# Fitting an antibody Fv to a MoaD/ThiS family protein

Exposed nonpolar side chains offer a binder something to bury, but any polar group covered along with them must trade its water for a new partner or pay an energetic price. This site on a MoaD/ThiS family protein from a Candidatus Bathyarchaeota archaeon posed both problems, with methionines and a tyrosine displayed on strands beside a loop rich in proline, serine and glycine.

The structures and outcomes given here are computational predictions, and real binding may differ.

Target sequence: MENLKVTVRFYASLRERLGVKKVNLQLEEGSSFTSAMEKLAETLGNKADAIFDKLKIKDSVMVSVNNNLVKPSDLTELKLKDGDVIDIMPLPSGG

Starting Fv: VH: QVQLVQSGAEVKKPGASVKVSCKAFGYTFTDVYIHWVRQAPGQGLEWVGWIVMDANFINYAQKFQGRVTMTRDTSISTAYMELSRLRSDDTAVYYCARQPQDKPYFDIWGQGTMVTVSS VL: DIQMTQSPSSVSASVGDRVTIACRASESVEIALNWYQQRPGKAPQLLIYAASSLHSGVPSRFSGSGSGTDFTLTINSLQPEDFATYYCQQLYGLNVTFGGGTKLEIK

In silico complex, binder last:
Amino acid sequence: MENLKVTVRFYASLRERLGVKKVNLQLEEGSSFTSAMEKLAETLGNKADAIFDKLKIKDSVMVSVNNNLVKPSDLTELKLKDGDVIDIMPLPSGG
Amino acid sequence: QVQLVQSGAEVKKPGASVKVSCKAFGYTFTDVYIHWVRQAPGQGLEWVGWIVMDANFINYAQKFQGRVTMTRDTSISTAYMELSRLRSDDTAVYYCARQPQDKPYFDIWGQGTMVTVSS
Amino acid sequence: DIQMTQSPSSVSASVGDRVTIACRASESVEIALNWYQQRPGKAPQLLIYAASSLHSGVPSRFSGSGSGTDFTLTINSLQPEDFATYYCQQLYGLNVTFGGGTKLEIK
Repeated sequence: MENLKVTVRFYASLRERLGVKKVNLQLEEGSSFTSAMEKLAETLGNKADAIFDKLKIKDSVMVSVNNNLVKPSDLTELKLKDGDVIDIMPLPSGG
Repeated sequence: QVQLVQSGAEVKKPGASVKVSCKAFGYTFTDVYIHWVRQAPGQGLEWVGWIVMDANFINYAQKFQGRVTMTRDTSISTAYMELSRLRSDDTAVYYCARQPQDKPYFDIWGQGTMVTVSS
Repeated sequence: DIQMTQSPSSVSASVGDRVTIACRASESVEIALNWYQQRPGKAPQLLIYAASSLHSGVPSRFSGSGSGTDFTLTINSLQPEDFATYYCQQLYGLNVTFGGGTKLEIK
């Protein structure tokens, strides 16, 4: 049963490469960040490699959940809640 | 022309807080990082942190964690840095600097704001 | 944090000289290394980005080289306006670190 709504927003060059500013995801209750990213990759199709390398978020991007920057090590265990907002953008080191 | 204009010099006592502003002219505040960098008299540059202007992404240098707060008001194209619990070794010129999100460098710097902390 | 060690801390030179400034990172920053010039009383200005790319409007007598941990700024045929302080900056990942600076003085 998909009863979590999560918004994923893209910034800077990712908007141009993906052709969208955001994606709305419908997820099963108890979904993890990893599950959400799998759903996002399916939604993005061919363009998923703008963000992902071999099913993992690239080292060249950073992630915020509800305006809080999240370390890569913390992402795999992160549980999502209804209404969560995920922001994705290139690192300052450039894109 | 694009420029960053900072608020004026401040004199503070130890234990106080200071809030420095950085207003952008000649561009929109989208797709940039605003970095804060300080320079004590006669010393080198020290990075304080950055804030993304069109999303509330924020990152502070470890040294300033717990004492610095960076905010922004996009309606007036202004970024802010507040430093609390000031001590004499916080005396420095505080710069804001712009990094476009598609560039690997700071392209525009504010003129700097002198903050003096003395008893 | 990645530490940046800059050497020398100061150098005395004459107009027309060739000057070399070194910057060493405590761990690899790949080519995410920039050079800034700061004249007295002024904000820094970008000279070189991505280790070796010359910023628009910067004279060709400035050049940068290196990758990983070891980087060099070279000024060929030093001019009077080049007497300033030079900083390297790593911009790798989330955090930013500057070198300690190299003050270039007229002999």

HC and LC denote the antibody's heavy and light chains, each numbered sequentially rather than by an antibody convention. Every variant was compared with its parent, the best design up to that point.

In the starting model, HC Y33, W50, V52 and F57 gathered around target M62 and M89, with HC Q101 and LC L94 adding to the cover. HC Y33, W50 and Q99 and LC L91 lay against target P92 in the loop.

## HC F57H/LC L94F

Combining HC F57H with LC L94F gave a large predicted loss. In the parent, HC F57 spread across target M62, V63, S64, L69, D87 and M89, while LC L94 touched target M62, L69 and L91. The variant could not be placed reliably, so its contacts were unknown. A smaller, more polar histidine may have suited this largely nonpolar patch poorly, although the LC change could also have contributed.

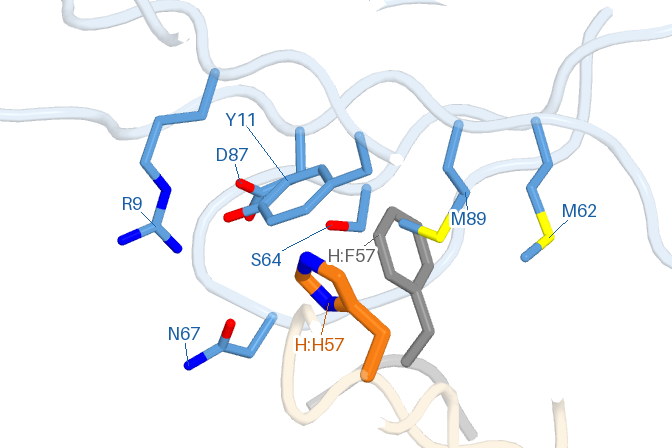
HC F57H is shown near target M62, S64, D87 and M89, with the old side chain gray, the new one orange and target residues blue. The close-ups each come from a single predicted structure, whose polar contacts are dashed; only those that persist from model to model count as bonds in the text.

## HC Y33R/F57S

The HC Y33R/F57S variant was predicted to bind much more weakly. HC Y33 had rested on target M62, M89 and P92 and formed a hydrogen bond to the backbone of target P90. No dependable binding arrangement emerged for the variant. Replacing both aromatic rings with a charged chain and a small alcohol probably removed much of the methionines' nonpolar cover.

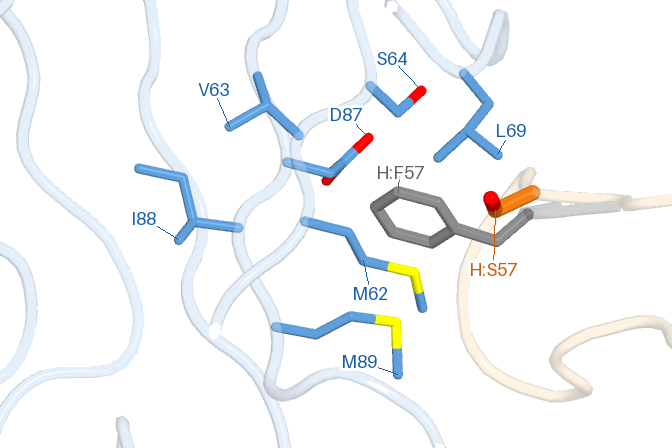
HC F57S is overlaid on the parent's pose beside target M62, S64, L69 and M89.

## HC D31N/LC L91H/G93A

Predicted affinity was essentially unchanged by HC D31N with LC L91H/G93A, and the parent was kept. Where LC L91 had pressed against target P92, histidine hydrogen-bonded to that residue's backbone, touched target S93 and made a backbone hydrogen bond with target G94. The other changed residues only grazed the target, before and after. Meanwhile, HC Y33 lost contact with target M62, HC Q101 with target M89 and LC L94 with target L91. New interactions along the loop may therefore have been offset by lost nonpolar packing.

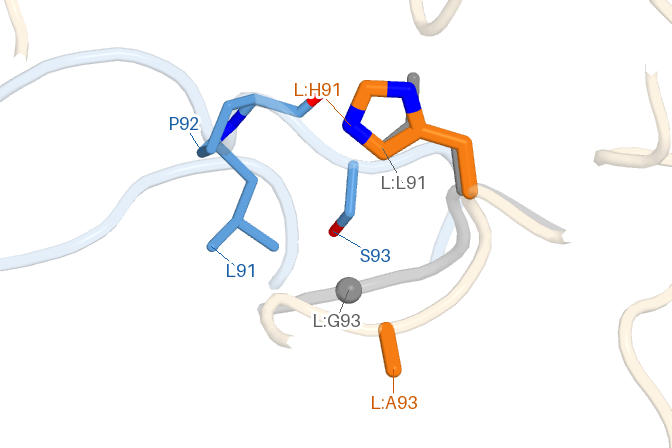
LC L91H/G93A is shown with target L91, P92 and S93.

## LC L91T

On its own, LC L91T lowered predicted affinity. Leucine had packed against target P92, whereas the threonine variant's placement was uncertain. Threonine is shorter and carries a hydroxyl, so it plausibly lacked the reach and nonpolar surface to replace that contact.

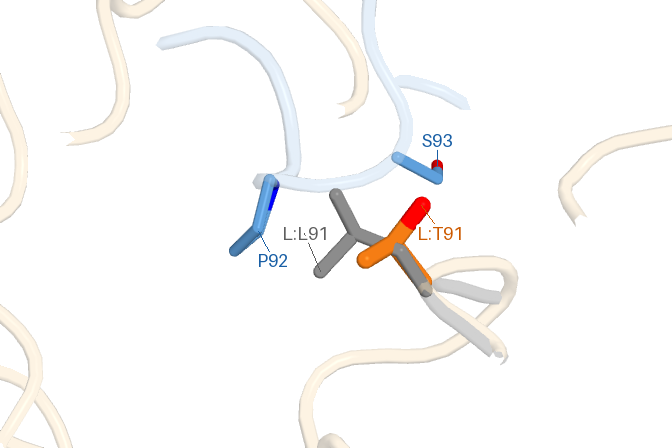
LC L91T is superimposed on the parent's pose next to target P92 and S93.

## HC Y33F

HC Y33F produced a predicted gain and was carried forward. Phenylalanine kept the ring's contacts with target M62, M89 and P92 but gave up the hydrogen bond to the target P90 backbone. The contacts alone did not explain the gain. One possibility is that the bond had not repaid the cost of stripping water from the tyrosine hydroxyl.

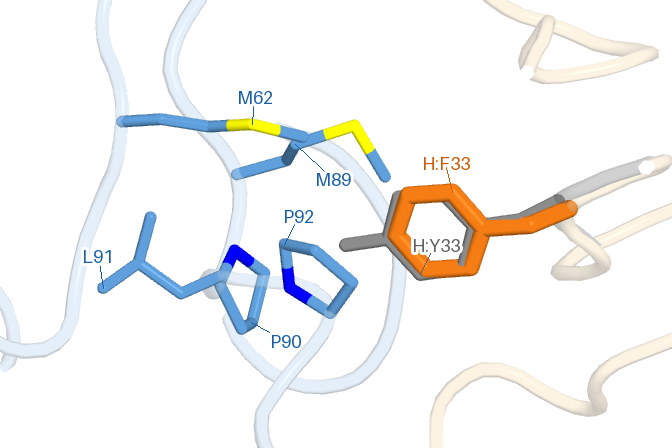
HC Y33F is shown among target M62, M89, P90 and P92.

## HC T30D

HC T30D made no appreciable difference to predicted affinity and was not adopted at this step. Neither threonine nor aspartate held a lasting contact with the target, so the added charge presumably remained in water.

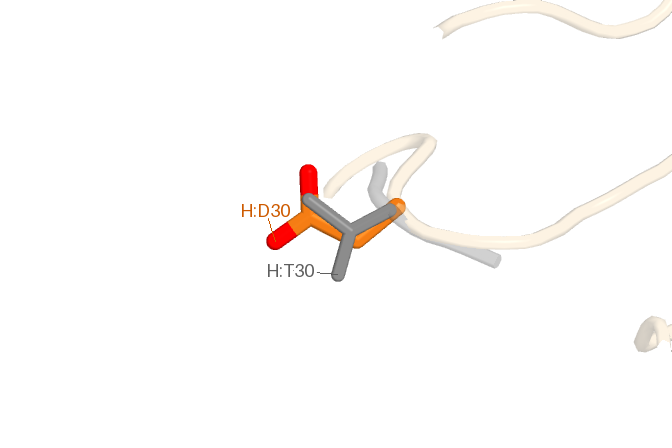
HC T30D is shown with no target residue near enough to draw.

## HC F57Y/LC L94Y

Predicted affinity decreased sharply with HC F57Y/LC L94Y. HC Y57 retained target S64, D87 and M89 and added a hydrogen bond to the target D87 backbone, but it lost the phenylalanine's contacts with target Y11, M62, V63, L69 and I88. HC N56 also parted from target N67, while LC Y94 kept the leucine's partners. Satisfying the new hydroxyl may have drawn HC Y57 off its nonpolar seat, though neither change was tested separately.

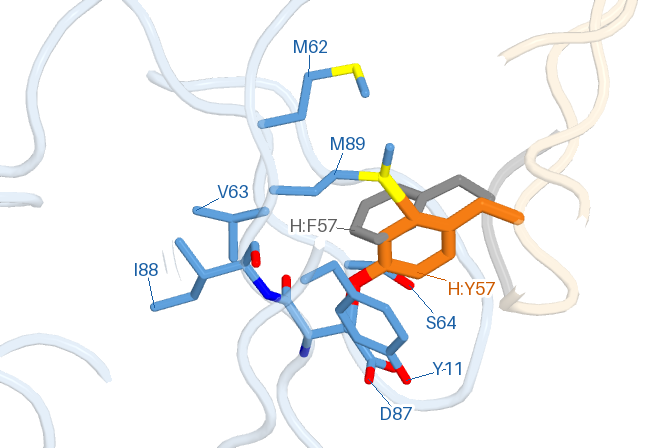
HC F57Y is shown against target Y11, M62, S64, D87 and M89.

## HC D31I/V52W/LC L94I

Together, HC D31I/V52W and LC L94I were expected to hurt binding greatly. HC I31 lost the aspartate's contact with target A12. HC W52 reached target Y11 in addition to M89, and LC I94 kept target M62 but exchanged target L69 and L91 for P92. Elsewhere, HC F57 left target M62 and HC N56 left target N67. The bulky tryptophan may have displaced its neighbors in CDR-H2, but the loss could not be assigned to one change.

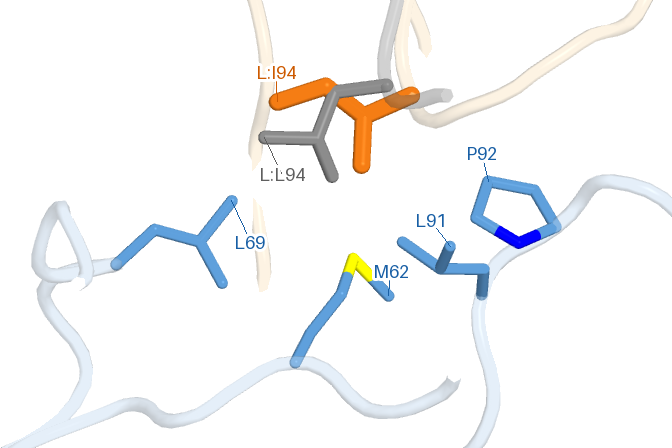
LC L94I is shown with target M62, L69, L91 and P92.

## HC F33Y/Q99V/LC G93E

A large predicted loss followed from HC F33Y/Q99V with LC G93E. No trustworthy model of this complex was obtained. HC F33Y reversed an earlier predicted gain, and valine could not reproduce the hydrogen bond from the HC Q99 side chain to the target P92 backbone. LC G93E added bulk and charge where glycine had just brushed target L91, P92 and S93. Any of these might have contributed.

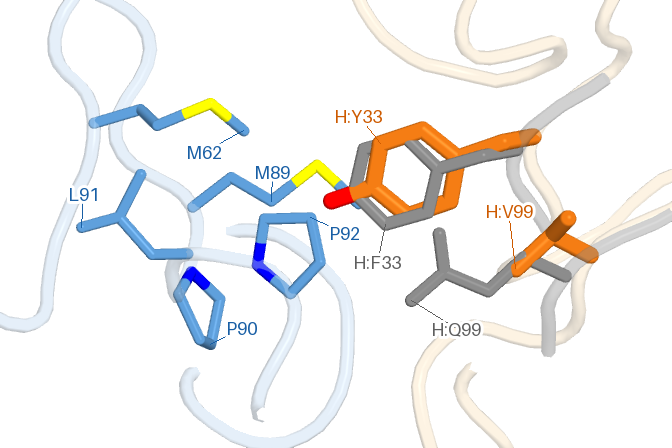
HC F33Y/Q99V is shown near target M62, M89, P90 and P92.

## HC I58V/LC L91F

Predicted affinity was lower for HC I58V/LC L91F. HC position 58 only skimmed target L69 with either side chain. LC F91 packed against target P92 and S93, which leucine touched lightly in this parent. Further contacts appeared at target Y11 and L69, but HC N56 lost its hydrogen bond to target N67 and HC F57 lost target I88. This mixed exchange offered no clear explanation of the result.

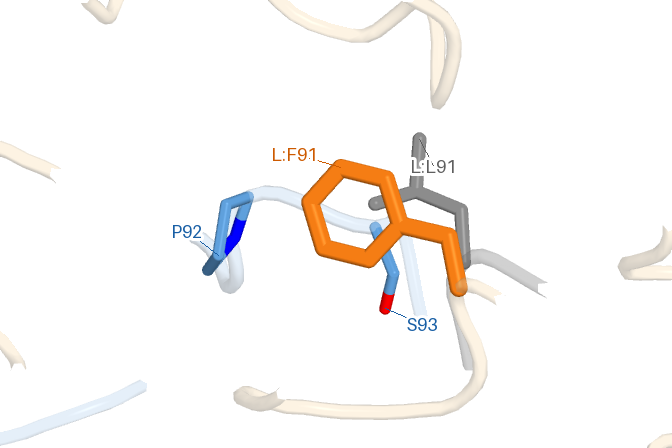
LC L91F is shown beside target P92 and S93.

## HC T30D/F57M/Q101M

The HC T30D/F57M/Q101M variant was predicted to bind much more tightly and became the parent. HC M57 covered a narrower patch than phenylalanine but kept target M62, S64, L69 and M89. HC M101 retained the glutamine's contacts with target A12 and M89 and added target Y11. HC D31 and D102 gained hydrogen bonds to the backbones of target A12 and S13, respectively.

Flexible, nonpolar methionines may have adapted to the surface and let neighboring residues settle. HC D30 remained out of contact and had been neutral alone, which pointed to the methionines without distinguishing between them. The bond from HC N56 to target N67 disappeared here too, so it seemed dispensable.

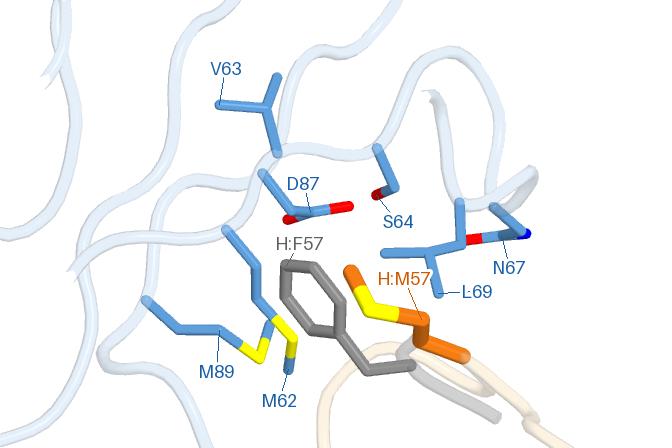
HC F57M is shown over target M62, S64, L69 and M89.

## HC A55P/LC L94W

Predicted affinity increased with HC A55P/LC L94W, and both changes were retained. HC P55 packed against target Y11, D87 and M89, which alanine had scarcely reached. LC L94 had contacted target L91 in the parent, whereas tryptophan stretched across target M62, L69, V70 and K71. LC L91 gained a backbone hydrogen bond with target S93, although HC W50 lost target P92 and HC V52 lost target M89. Both new rings plausibly buried more surface, and proline may also have stiffened CDR-H2, but their contributions were not separated.

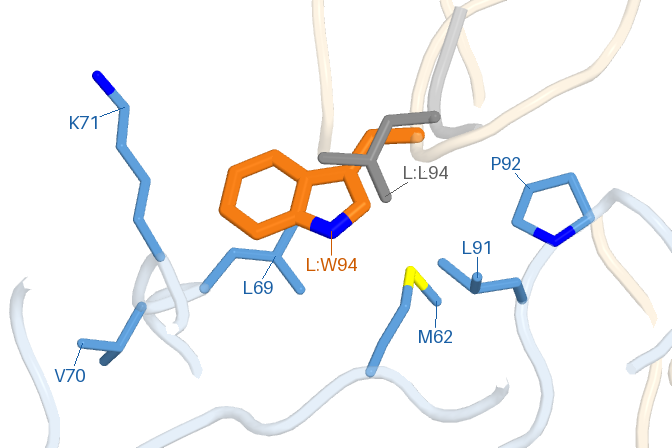
LC L94W is shown alongside target M62, L69, V70 and K71.

## HC D31L/LC W94D

HC D31L/LC W94D brought a steep predicted loss. HC L31 kept target A12 and reached target Y11, but forfeited the aspartate's salt bridge with target R15. LC D94 made no persistent contact, vacating the patch that tryptophan had covered, and LC L91 lost its hold on target S93. The likely lesson was that chemistry must match locally: this variant removed a charge beside an arginine and introduced one beside a mostly nonpolar surface.

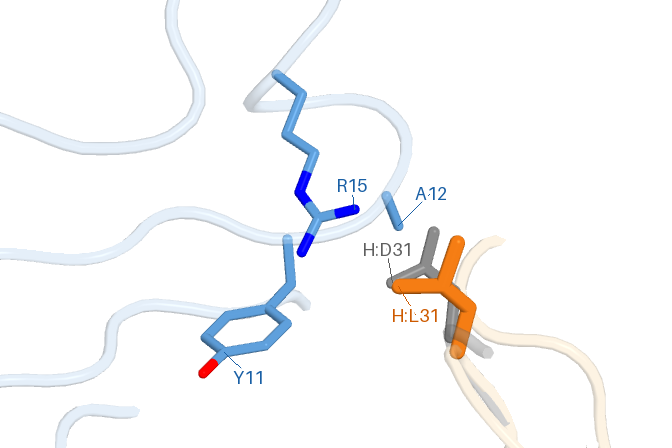
HC D31L is shown with target Y11, A12 and R15.

## HC N56L/Q99I

With HC N56L/Q99I, predicted affinity was far lower. HC L56 made fuller contact with target N67 than asparagine had. HC I99, however, hardly reached target P92 and lacked the glutamine's hydrogen bond to its backbone. HC M101 also lost target P90, and HC D102 lost target S13. Both variants that replaced HC Q99 had fared poorly, suggesting that its amide mattered, although each carried other changes.

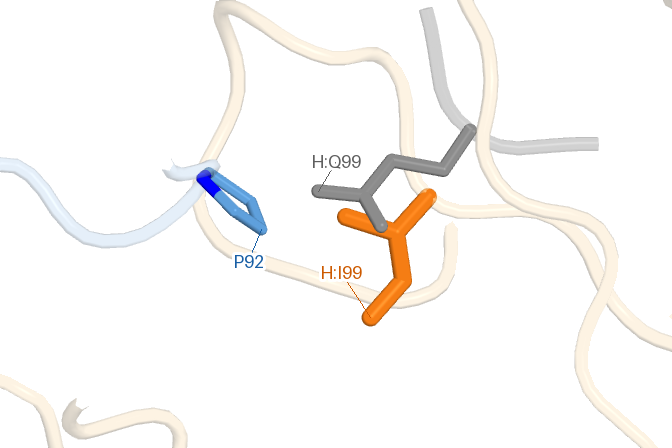
HC Q99I is shown next to target P92.

## LC L91I

LC L91I left predicted affinity about the same, so the parent stood. Isoleucine packed against target P92 rather than S93 and preserved the backbone hydrogen bond with target S93. That bond used no side-chain atoms, which may explain why a similarly sized residue was tolerated.

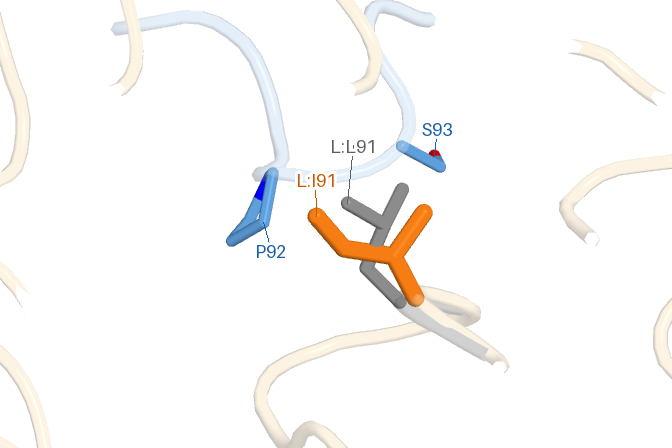
LC L91I is shown near target P92 and S93.

## The resulting design and what the predictions favored

The best design carried HC T30D/Y33F/A55P/F57M/Q101M and LC L94W. Its interface was modelled with confidence, and it was predicted to bind far more tightly than the starting Fv.

Final Fv: VH: QVQLVQSGAEVKKPGASVKVSCKAFGYTFDDVFIHWVRQAPGQGLEWVGWIVMDPNMINYAQKFQGRVTMTRDTSISTAYMELSRLRSDDTAVYYCARQPMDKPYFDIWGQGTMVTVSS VL: DIQMTQSPSSVSASVGDRVTIACRASESVEIALNWYQQRPGKAPQLLIYAASSLHSGVPSRFSGSGSGTDFTLTINSLQPEDFATYYCQQLYGWNVTFGGGTKLEIK

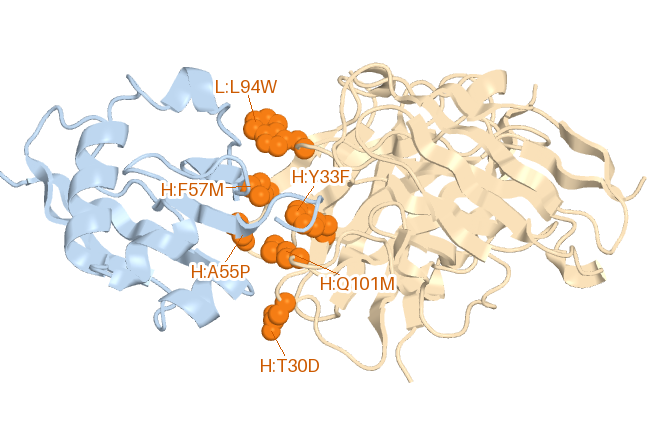
The whole final complex is shown with the target pale blue, the binder pale orange and side chains that differ from the start as orange spheres.

The predictions favored nonpolar cover for target M62, L69, M89 and P92. This came from aromatic rings at HC F33, HC W50 and LC W94, flexible methionines at HC 57 and 101, and a compact proline at HC 55. Among the favorable changes, only HC Y33F was isolated, and the others were supported in combination.

Around that core, the favored polar residues had definite partners: HC D31 paired with target R15, HC Q99 with the target P92 backbone, and HC D102 with target S13. Leucine or isoleucine suited LC 91 beside the target loop, while HC 30 accepted threonine or aspartate equally.

The predictions argued directly against threonine at LC 91. Less directly, through combined changes, they disfavored polar groups at HC 57, charge at HC 33 or LC 94, tryptophan at HC 52, phenylalanine at LC 91, and nonpolar replacements for HC D31 or Q99.